Target, a bacterial protein containing a cold-shock domain (CSD): MAEERILGVVKWFDNSKGFGFIQRPGEDDVFVHYRAIRGDGYRTLKDGQTVDFQIIEGPKGFSAEDVGVIDAPIAPPQLMEANYPN

Starting binder, a 117-residue nanobody (VHH): QVQLQESGGGLVQAGGSLRLSCKASGIIYGLDILTWYRQAPGKERELVALIYNDYFTFTVDSVKGRFTISRDNVQNTVYLEMNNLKPEDTAVYYCNAFSERGREDYWGQGTQVTVSS

Predicted complex (target, then binder):
Amino acid sequence: MAEERILGVVKWFDNSKGFGFIQRPGEDDVFVHYRAIRGDGYRTLKDGQTVDFQIIEGPKGFSAEDVGVIDAPIAPPQLMEANYPN
Amino acid sequence: QVQLQESGGGLVQAGGSLRLSCKASGIIYGLDILTWYRQAPGKERELVALIYNDYFTFTVDSVKGRFTISRDNVQNTVYLEMNNLKPEDTAVYYCNAFSERGREDYWGQGTQVTVSS
């Protein structure tokens, strides 16, 4: 219960700037910087990718940490179809 | 329209310090992401430091521990404090503001920093 992972969809990510935003259903957008993306090497996101992350609330917004991409799988479609709108 | 004006550049000896300022004026809604870039002659413009909101900061490894980005929301000014300057820090430094609301960049004209050995 302590480390809740939040699901979101990459609203947009600009590779040249190194940042973007993650959208959540019914919630404010979450800032994501490339330093927060899990892994080594070239860390980037693509618009529309499903991610999980830890959320940090700042004075005027939210930022993401430990961001992992989860939308590349042959994963059960029912989870993706059932959990957020198109 | 947002306008950005950099100041504080100049000539400094290696090991010295400078503080760059970037003052924003005009309609400044949603300018939550402020960035310093630099461009040395013959090189591509590179990110140096970024601040999102009042707390999230990032600096590239080559200047980590030497440069600090901060902002003053009352004065609408972002700062780059540069310590222990090296000749390789010589470049034109540009301020950039990004508005998520309009998804638009605003750029200053740049200020020259020259570090002599």

The site on the target centred on a strand surface bearing Trp12, Phe19, Phe21, Phe31 and His33. Around it lay Lys11, Lys17 and Asp29, the helical Tyr34 and Arg35, and a loop from Gly58 to Gly61 leading into Phe62 and Ser63. Numbering is sequential along each chain and follows no antibody scheme. All structures and binding outcomes here were computed, not measured.

Each variant was compared with the parent sequence, the best design up to that point, and every substitution was in the binder.

## Variant 1: Phe98 to Tyr

Phe98, in CDR3, rested against the target's Trp12, Lys17 and Phe19. Changing it to Tyr yielded a looser predicted binder. The variant could not be placed reliably on the target, but the added hydroxyl may have lacked room or a polar partner.

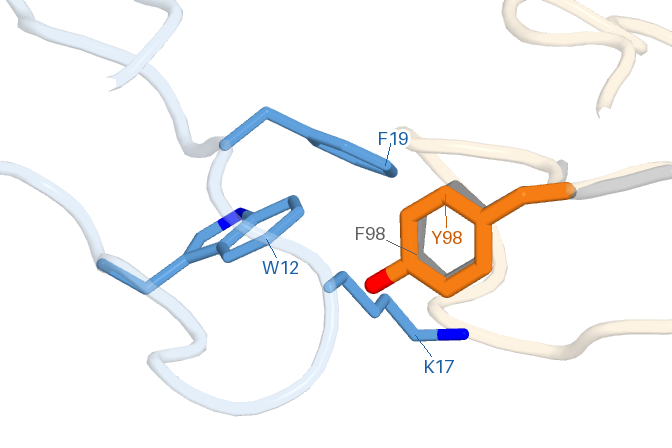
Phe98 to Tyr laid onto the parent's pose near Trp12, Lys17 and Phe19, with the old side chain in gray, the new one in orange and target residues in blue. Each close-up shows one of several predicted models, with close polar atoms joined by dashes; only those that persist from model to model count as bonds in the text.

## Variant 2: Asp105 to Asn

Asp105, in CDR3, formed a salt bridge with the target's Lys17. Carrying Asn here, the binder was predicted to attach far less firmly. No dependable model of the complex emerged. Asn is about the size of Asp but neutral, which suggested that the charge mattered.

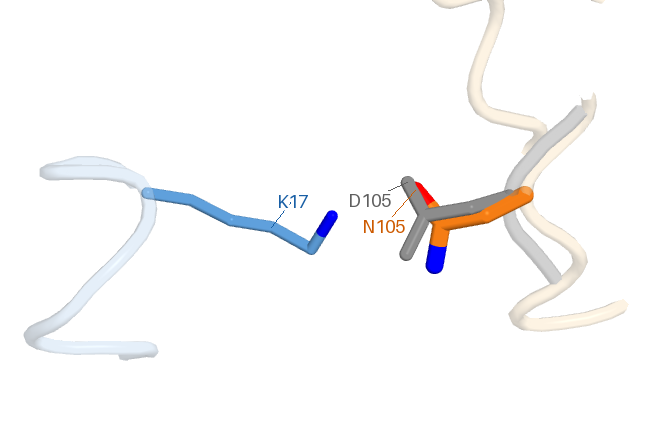
Asp105 to Asn laid onto the parent's pose beside target Lys17.

## Variant 3: Ile33 to Trp

Ile33, in CDR1, sat against the target's Phe19, Phe21 and Phe31. Predicted affinity following the change to Trp turned out much lower. The binding mode was uncertain, though an indole was probably too bulky for a space that Ile already filled.

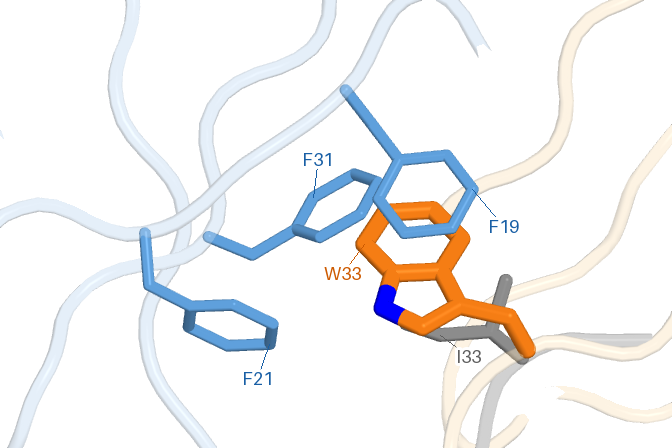
Ile33 to Trp laid onto the parent's pose among target Phe19, Phe21 and Phe31.

## Variant 4: Phe56 to Leu

Phe56, in CDR2, touched the target's Phe31, His33 and Arg35. The computed effect of Leu on binding was negative. Its contacts could not be established, but a branched aliphatic group may have suited this partly polar patch less well than a flat ring.

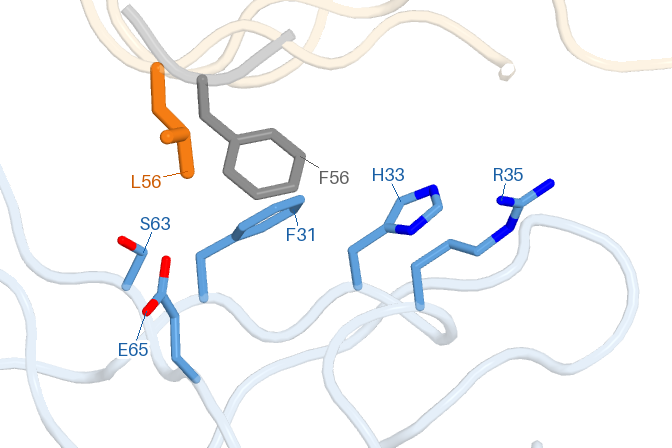
Phe56 to Leu, with target Phe31, His33, Arg35, Ser63 and Glu65.

## Variant 5: Phe56 to His and Glu100 to Phe

Phe56 again started beside the target's Phe31, His33 and Arg35. Glu100, in CDR3, paired with target Lys11 and touched Phe21, while lying near the like-charged Asp29. His56 and Phe100 together yielded a much looser predicted binder, with no trustworthy pose. Losing the salt bridge was a plausible cause, although the two substitutions could not be separated.

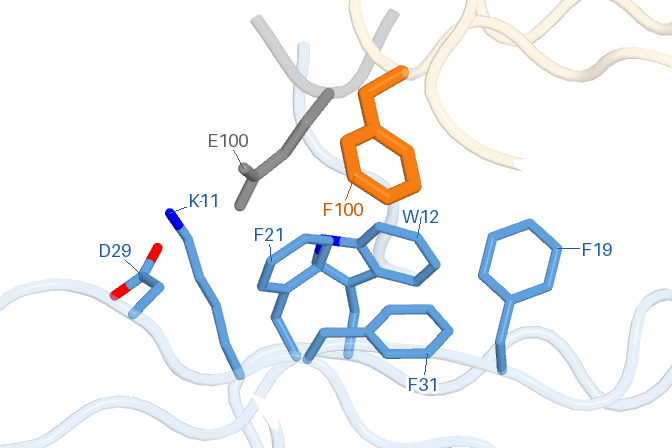
Glu100 to Phe, with target Lys11, Trp12, Phe19, Phe21, Asp29 and Phe31.

## Variant 6: Tyr55 to Trp

Tyr55, in CDR2, lay against the target's Gly58 and Pro59 and hydrogen-bonded to Ser63. With Trp in its place, the binder was expected to attach more firmly, and this variant became the parent sequence.

Trp55 kept the Gly58 and Pro59 contacts, packed against Phe62 and Ser63, and traded the old hydrogen bond for one to the backbone of target Lys60. The larger ring probably covered the loop more fully while its NH anchored it to the main chain.

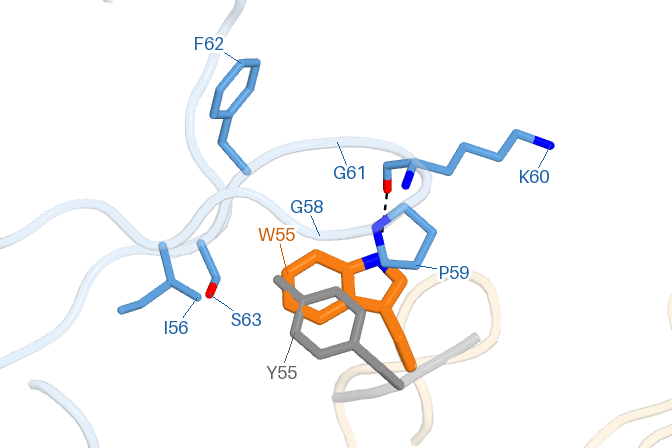
Tyr55 to Trp, with target Ile56 and Gly58 through Ser63.

## Variant 7: Trp55 to Arg and Phe58 to Tyr

Trp55 covered the target loop around Pro59, and Phe58, also in CDR2, lay against the target's His33, Tyr34 and Arg35. Modelled affinity with Arg55 and Tyr58 came out lower. Arg55 now formed a salt bridge with target Asp28, and Tyr58 touched Phe31. The change of partners suggested a shifted binder whose new ion pair did not repay the lost packing, though neither substitution could be blamed alone.

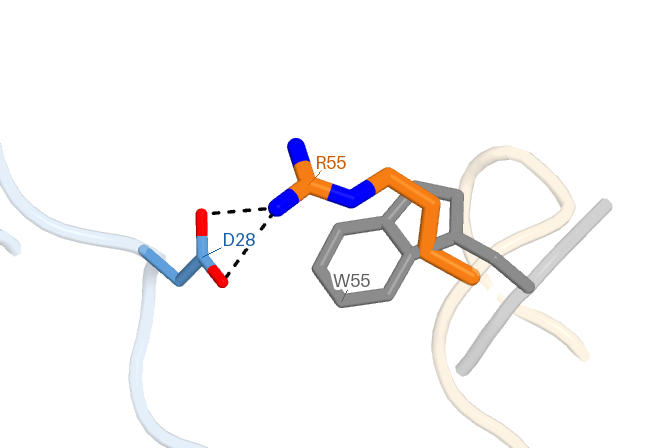
Trp55 to Arg beside target Asp28, with the old binder laid onto the new pose.

## Variant 8: Phe58 to Pro and Asp105 to Ser

Phe58 met the target's His33, Tyr34 and Arg35, while Asp105 paired with Lys17. The predicted effect of Pro58 with Ser105 was strongly negative, and the pose was unresolved. Ser removed the same charge as in variant 2, which might have sufficed. Pro also took away a ring and may have distorted the backbone.

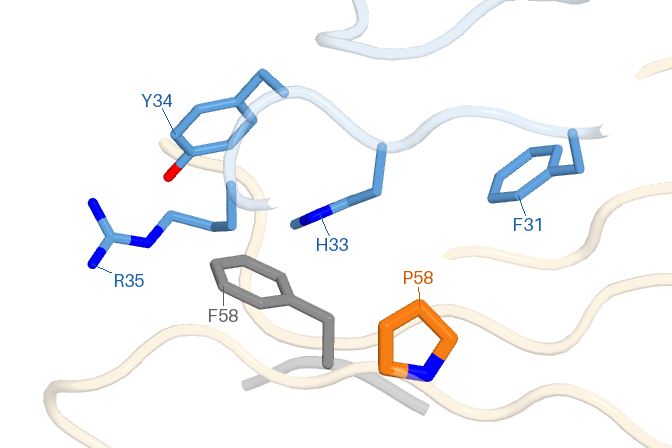
Phe58 to Pro, with target Phe31, His33, Tyr34 and Arg35.

## Variant 9: Glu100 to Met and Arg103 to Gln

Glu100 bridged to the target's Lys11 and touched Phe21. Arg103, in CDR3, leaned on target Trp12, with its positive charge close to Lys11. Met100 and Gln103 yielded a far looser binder in the prediction, without a credible placement. Any relief of repulsion near Asp29 or Lys11 was apparently outweighed, perhaps by the lost salt bridge or poorer cover of Trp12.

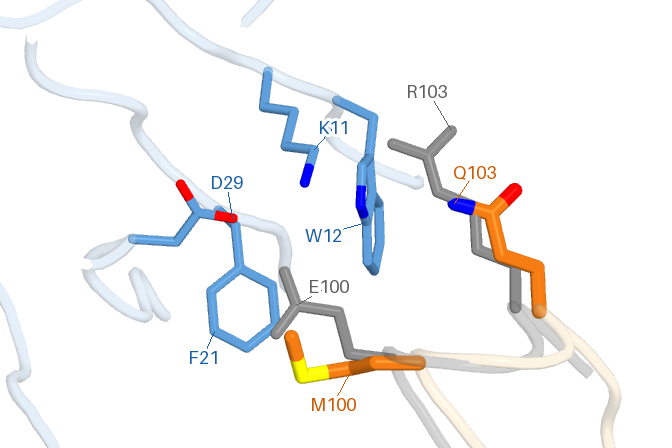
Glu100 to Met and Arg103 to Gln, with target Lys11, Trp12, Phe21 and Asp29.

## Variant 10: Tyr52 to Ile and Arg103 to Tyr

Tyr52, in CDR2, contacted the target's Phe21 and Phe31, and Arg103 lay on Trp12. Carrying Ile52 and Tyr103, the binder was predicted to hold much less firmly. Its orientation remained uncertain. Removing a ring from the target's aromatic centre could explain this, but the contribution of Tyr103 was unknown.

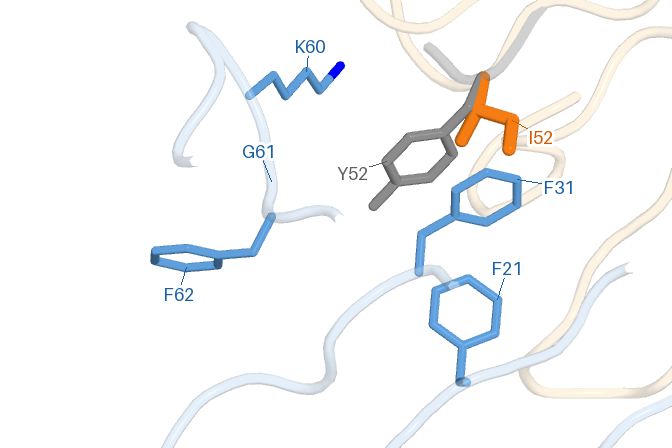
Tyr52 to Ile laid onto the parent's pose, with target Phe21, Phe31, Lys60, Gly61 and Phe62.

## Variant 11: Leu50 to Ile

Leu50, in CDR2, touched the target's Phe19 and His33. Computed affinity following the change to Ile turned out far lower, and no reliable complex was obtained. The two residues are isomers, so shape was the likely issue: Ile branches nearer the backbone and may have fitted poorly.

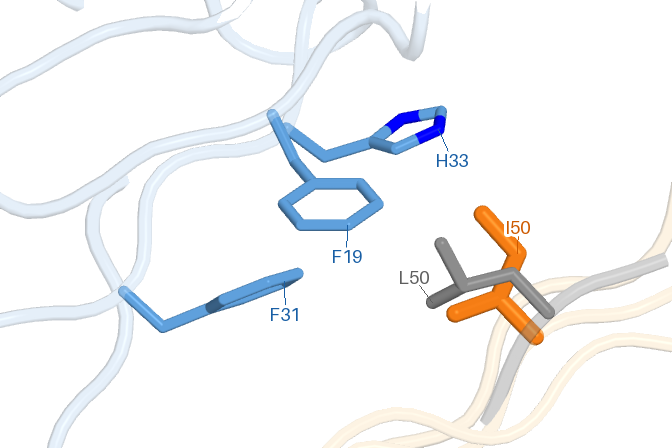
Leu50 to Ile, with target Phe19, Phe31 and His33.

## Variant 12: Phe58 to Ile and Phe98 to Leu

Phe58 lay on the target's His33, Tyr34 and Arg35, and Phe98 on Trp12, Lys17 and Phe19. The modelled effect of Ile58 with Leu98 was strongly negative. There was no convincing pose to inspect. Both sites stayed hydrophobic, so one or both probably needed the reach or flat face of a ring.

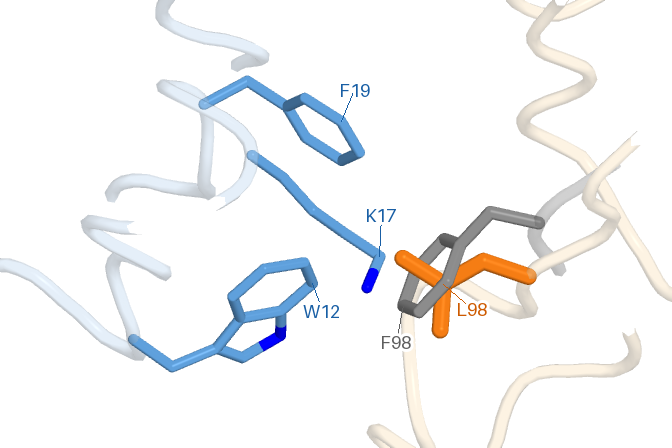
Phe98 to Leu, with target Trp12, Lys17 and Phe19.

## Variant 13: Phe56 to Asn

In the current parent sequence, Phe56 touched the target's Phe31 and His33. Asn here yielded a predicted binder roughly equivalent to the parent, which was retained.

Asn56 gave up that packing and hydrogen-bonded to target Ser63. Meanwhile, the binder's Trp55 gained contact with target Ile56, and its Phe58 lost contact with Tyr34. The polar bond may have offset the missing ring, something Leu could not have done.

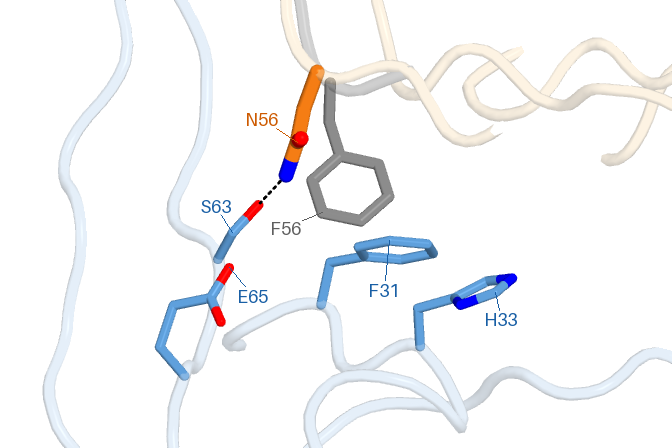
Phe56 to Asn, with target Phe31, His33, Ser63 and Glu65.

## Variant 14: Phe56 to Tyr

This substitution also replaced Phe56 where it met the target's Phe31 and His33. Carrying Tyr56, the binder was predicted to attach far more firmly, and the variant became the parent sequence.

Tyr56 preserved both contacts, reached target Ser63 and hydrogen-bonded to Arg35. It seemed to combine the packing of Phe with a polar interaction such as Asn had offered.

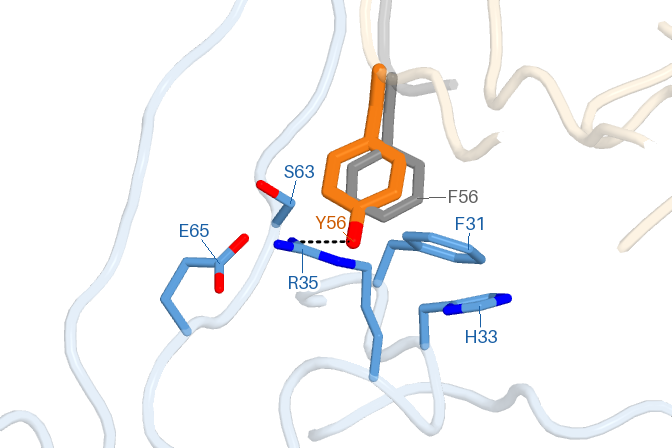
Phe56 to Tyr, with target Phe31, His33, Arg35, Ser63 and Glu65.

## Variant 15: Asn53 to Leu and Arg103 to Trp

Asn53, in CDR2, touched the target's Lys60 and hydrogen-bonded to its backbone, while Arg103 rested on Trp12. Predicted affinity with Leu53 and Trp103 turned out higher, and both were carried forward.

Leu53 lost the hydrogen bond but stayed against Lys60, and Trp103 packed against Trp12. The binder's Glu100 gained packing and a hydrogen bond with target Trp12, and Leu50 reached Phe31. Leu may have suited the lysine's hydrocarbon stem, and Trp supplied an aromatic partner with no positive charge near Lys11. Neither was tested alone.

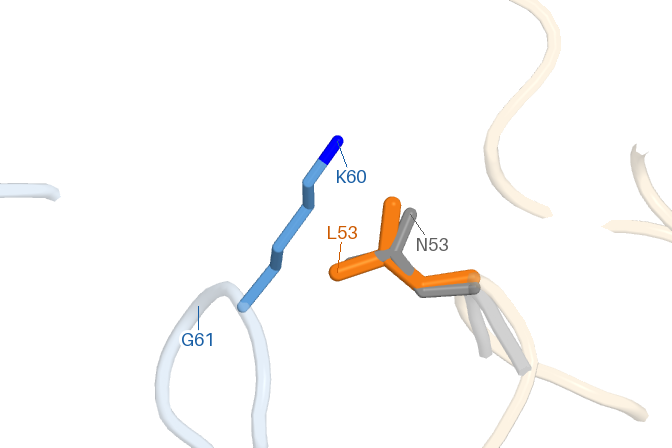
Asn53 to Leu, with target Lys60 and Gly61.

## Variant 16: Phe58 to Leu

Phe58 spanned the target's His33, Tyr34 and Arg35. The computed effect of Leu here was strongly negative.

Leu58 kept His33 and Arg35 but missed Tyr34. The binder's Leu47 also lost Tyr34, Leu50 lost His33, and Trp55 lost its bond to the Lys60 backbone. A new salt bridge from binder Asp54 to target Lys60, and contact between Trp55 and target Gly61, apparently did not compensate. The Phe ring probably helped seat this whole side of the binder.

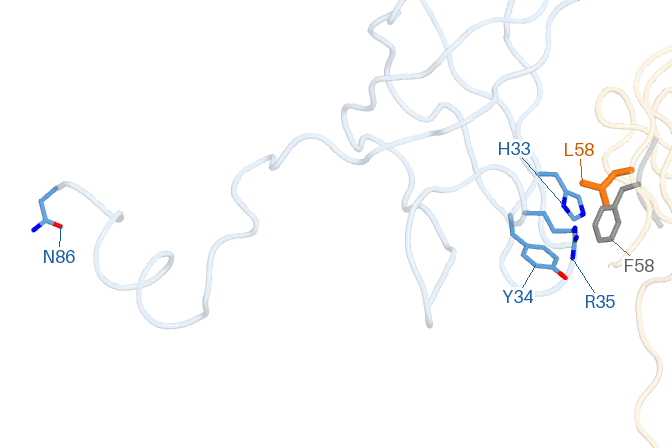
Phe58 to Leu, with target His33, Tyr34, Arg35 and Asn86.

## Variant 17: Trp55 to Tyr

Trp55 touched the target's Gly58, Pro59, Phe62 and Ser63 and bonded to the Lys60 backbone. Restoring the original Tyr yielded a much looser predicted binder.

Tyr55 stayed on Gly58 and Pro59 and hydrogen-bonded to the side chain and backbone of Ser63, but lost Phe62 and Lys60. As in variant 6, broad coverage of the loop seemed worth more than bonding to Ser63.

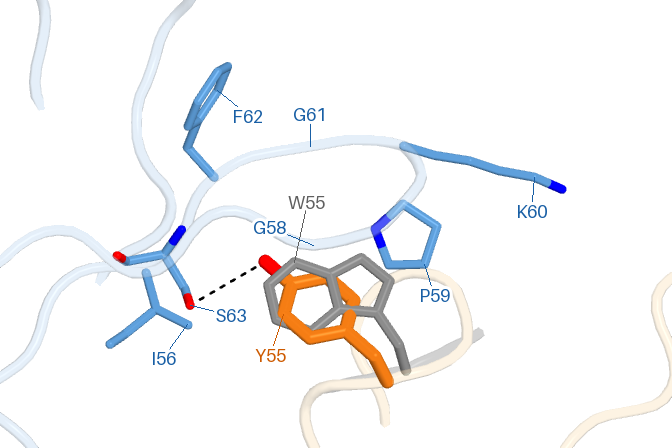
Trp55 to Tyr, with target Ile56 and Gly58 through Ser63.

## The resulting design

The best design was variant 15: QVQLQESGGGLVQAGGSLRLSCKASGIIYGLDILTWYRQAPGKERELVALIYLDWYTFTVDSVKGRFTISRDNVQNTVYLEMNNLKPEDTAVYYCNAFSERGWEDYWGQGTQVTVSS

It carried Asn53 to Leu, Tyr55 to Trp, Phe56 to Tyr and Arg103 to Trp, and was predicted to bind far better than the starting nanobody. In its confidently modelled interface, framework residues Leu47 and Asp61 met the target's Tyr34 and Asn86, respectively. Tyr56 kept its packing but no longer bonded to Arg35, so that bond was an uncertain explanation for its benefit.

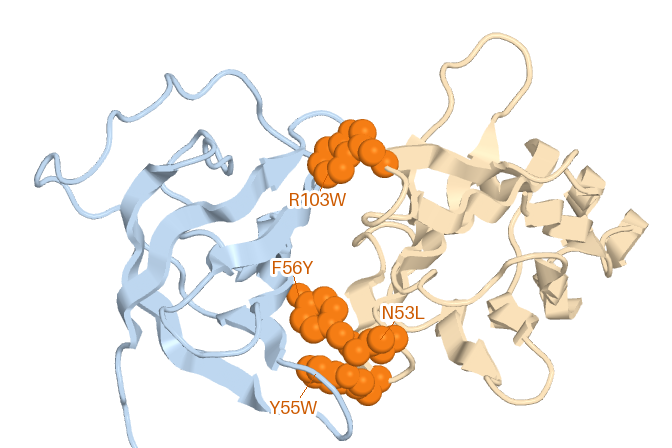
The final complex, with the target in pale blue, the binder in pale orange and side chains that differ from the start as orange spheres.

## What the target wanted

The predictions favored closely fitted hydrophobic side chains on the target's aromatic face: Ile33, Leu50 and Tyr52 over Phe19, Phe21 and Phe31, and Phe98 against Trp12 and Phe19. Around that centre they favored aromatic rings, with Trp55 on the Gly58 to Ser63 stretch, Tyr56 beside Phe31 and His33, and Phe58 reaching Tyr34. Leu53 and Trp103 were favored as a pair. Acidic residues opposite the target's lysines also appeared important, Asp105 for Lys17 and, on evidence from double substitutions only, Glu100 for Lys11.

The changes to avoid, by these predictions, were neutralising those acids, shrinking Trp55, and exchanging interface rings for aliphatic groups. The centre also tolerated little: Trp at position 33, Ile at 50 and Tyr at 98 each weakened predicted binding.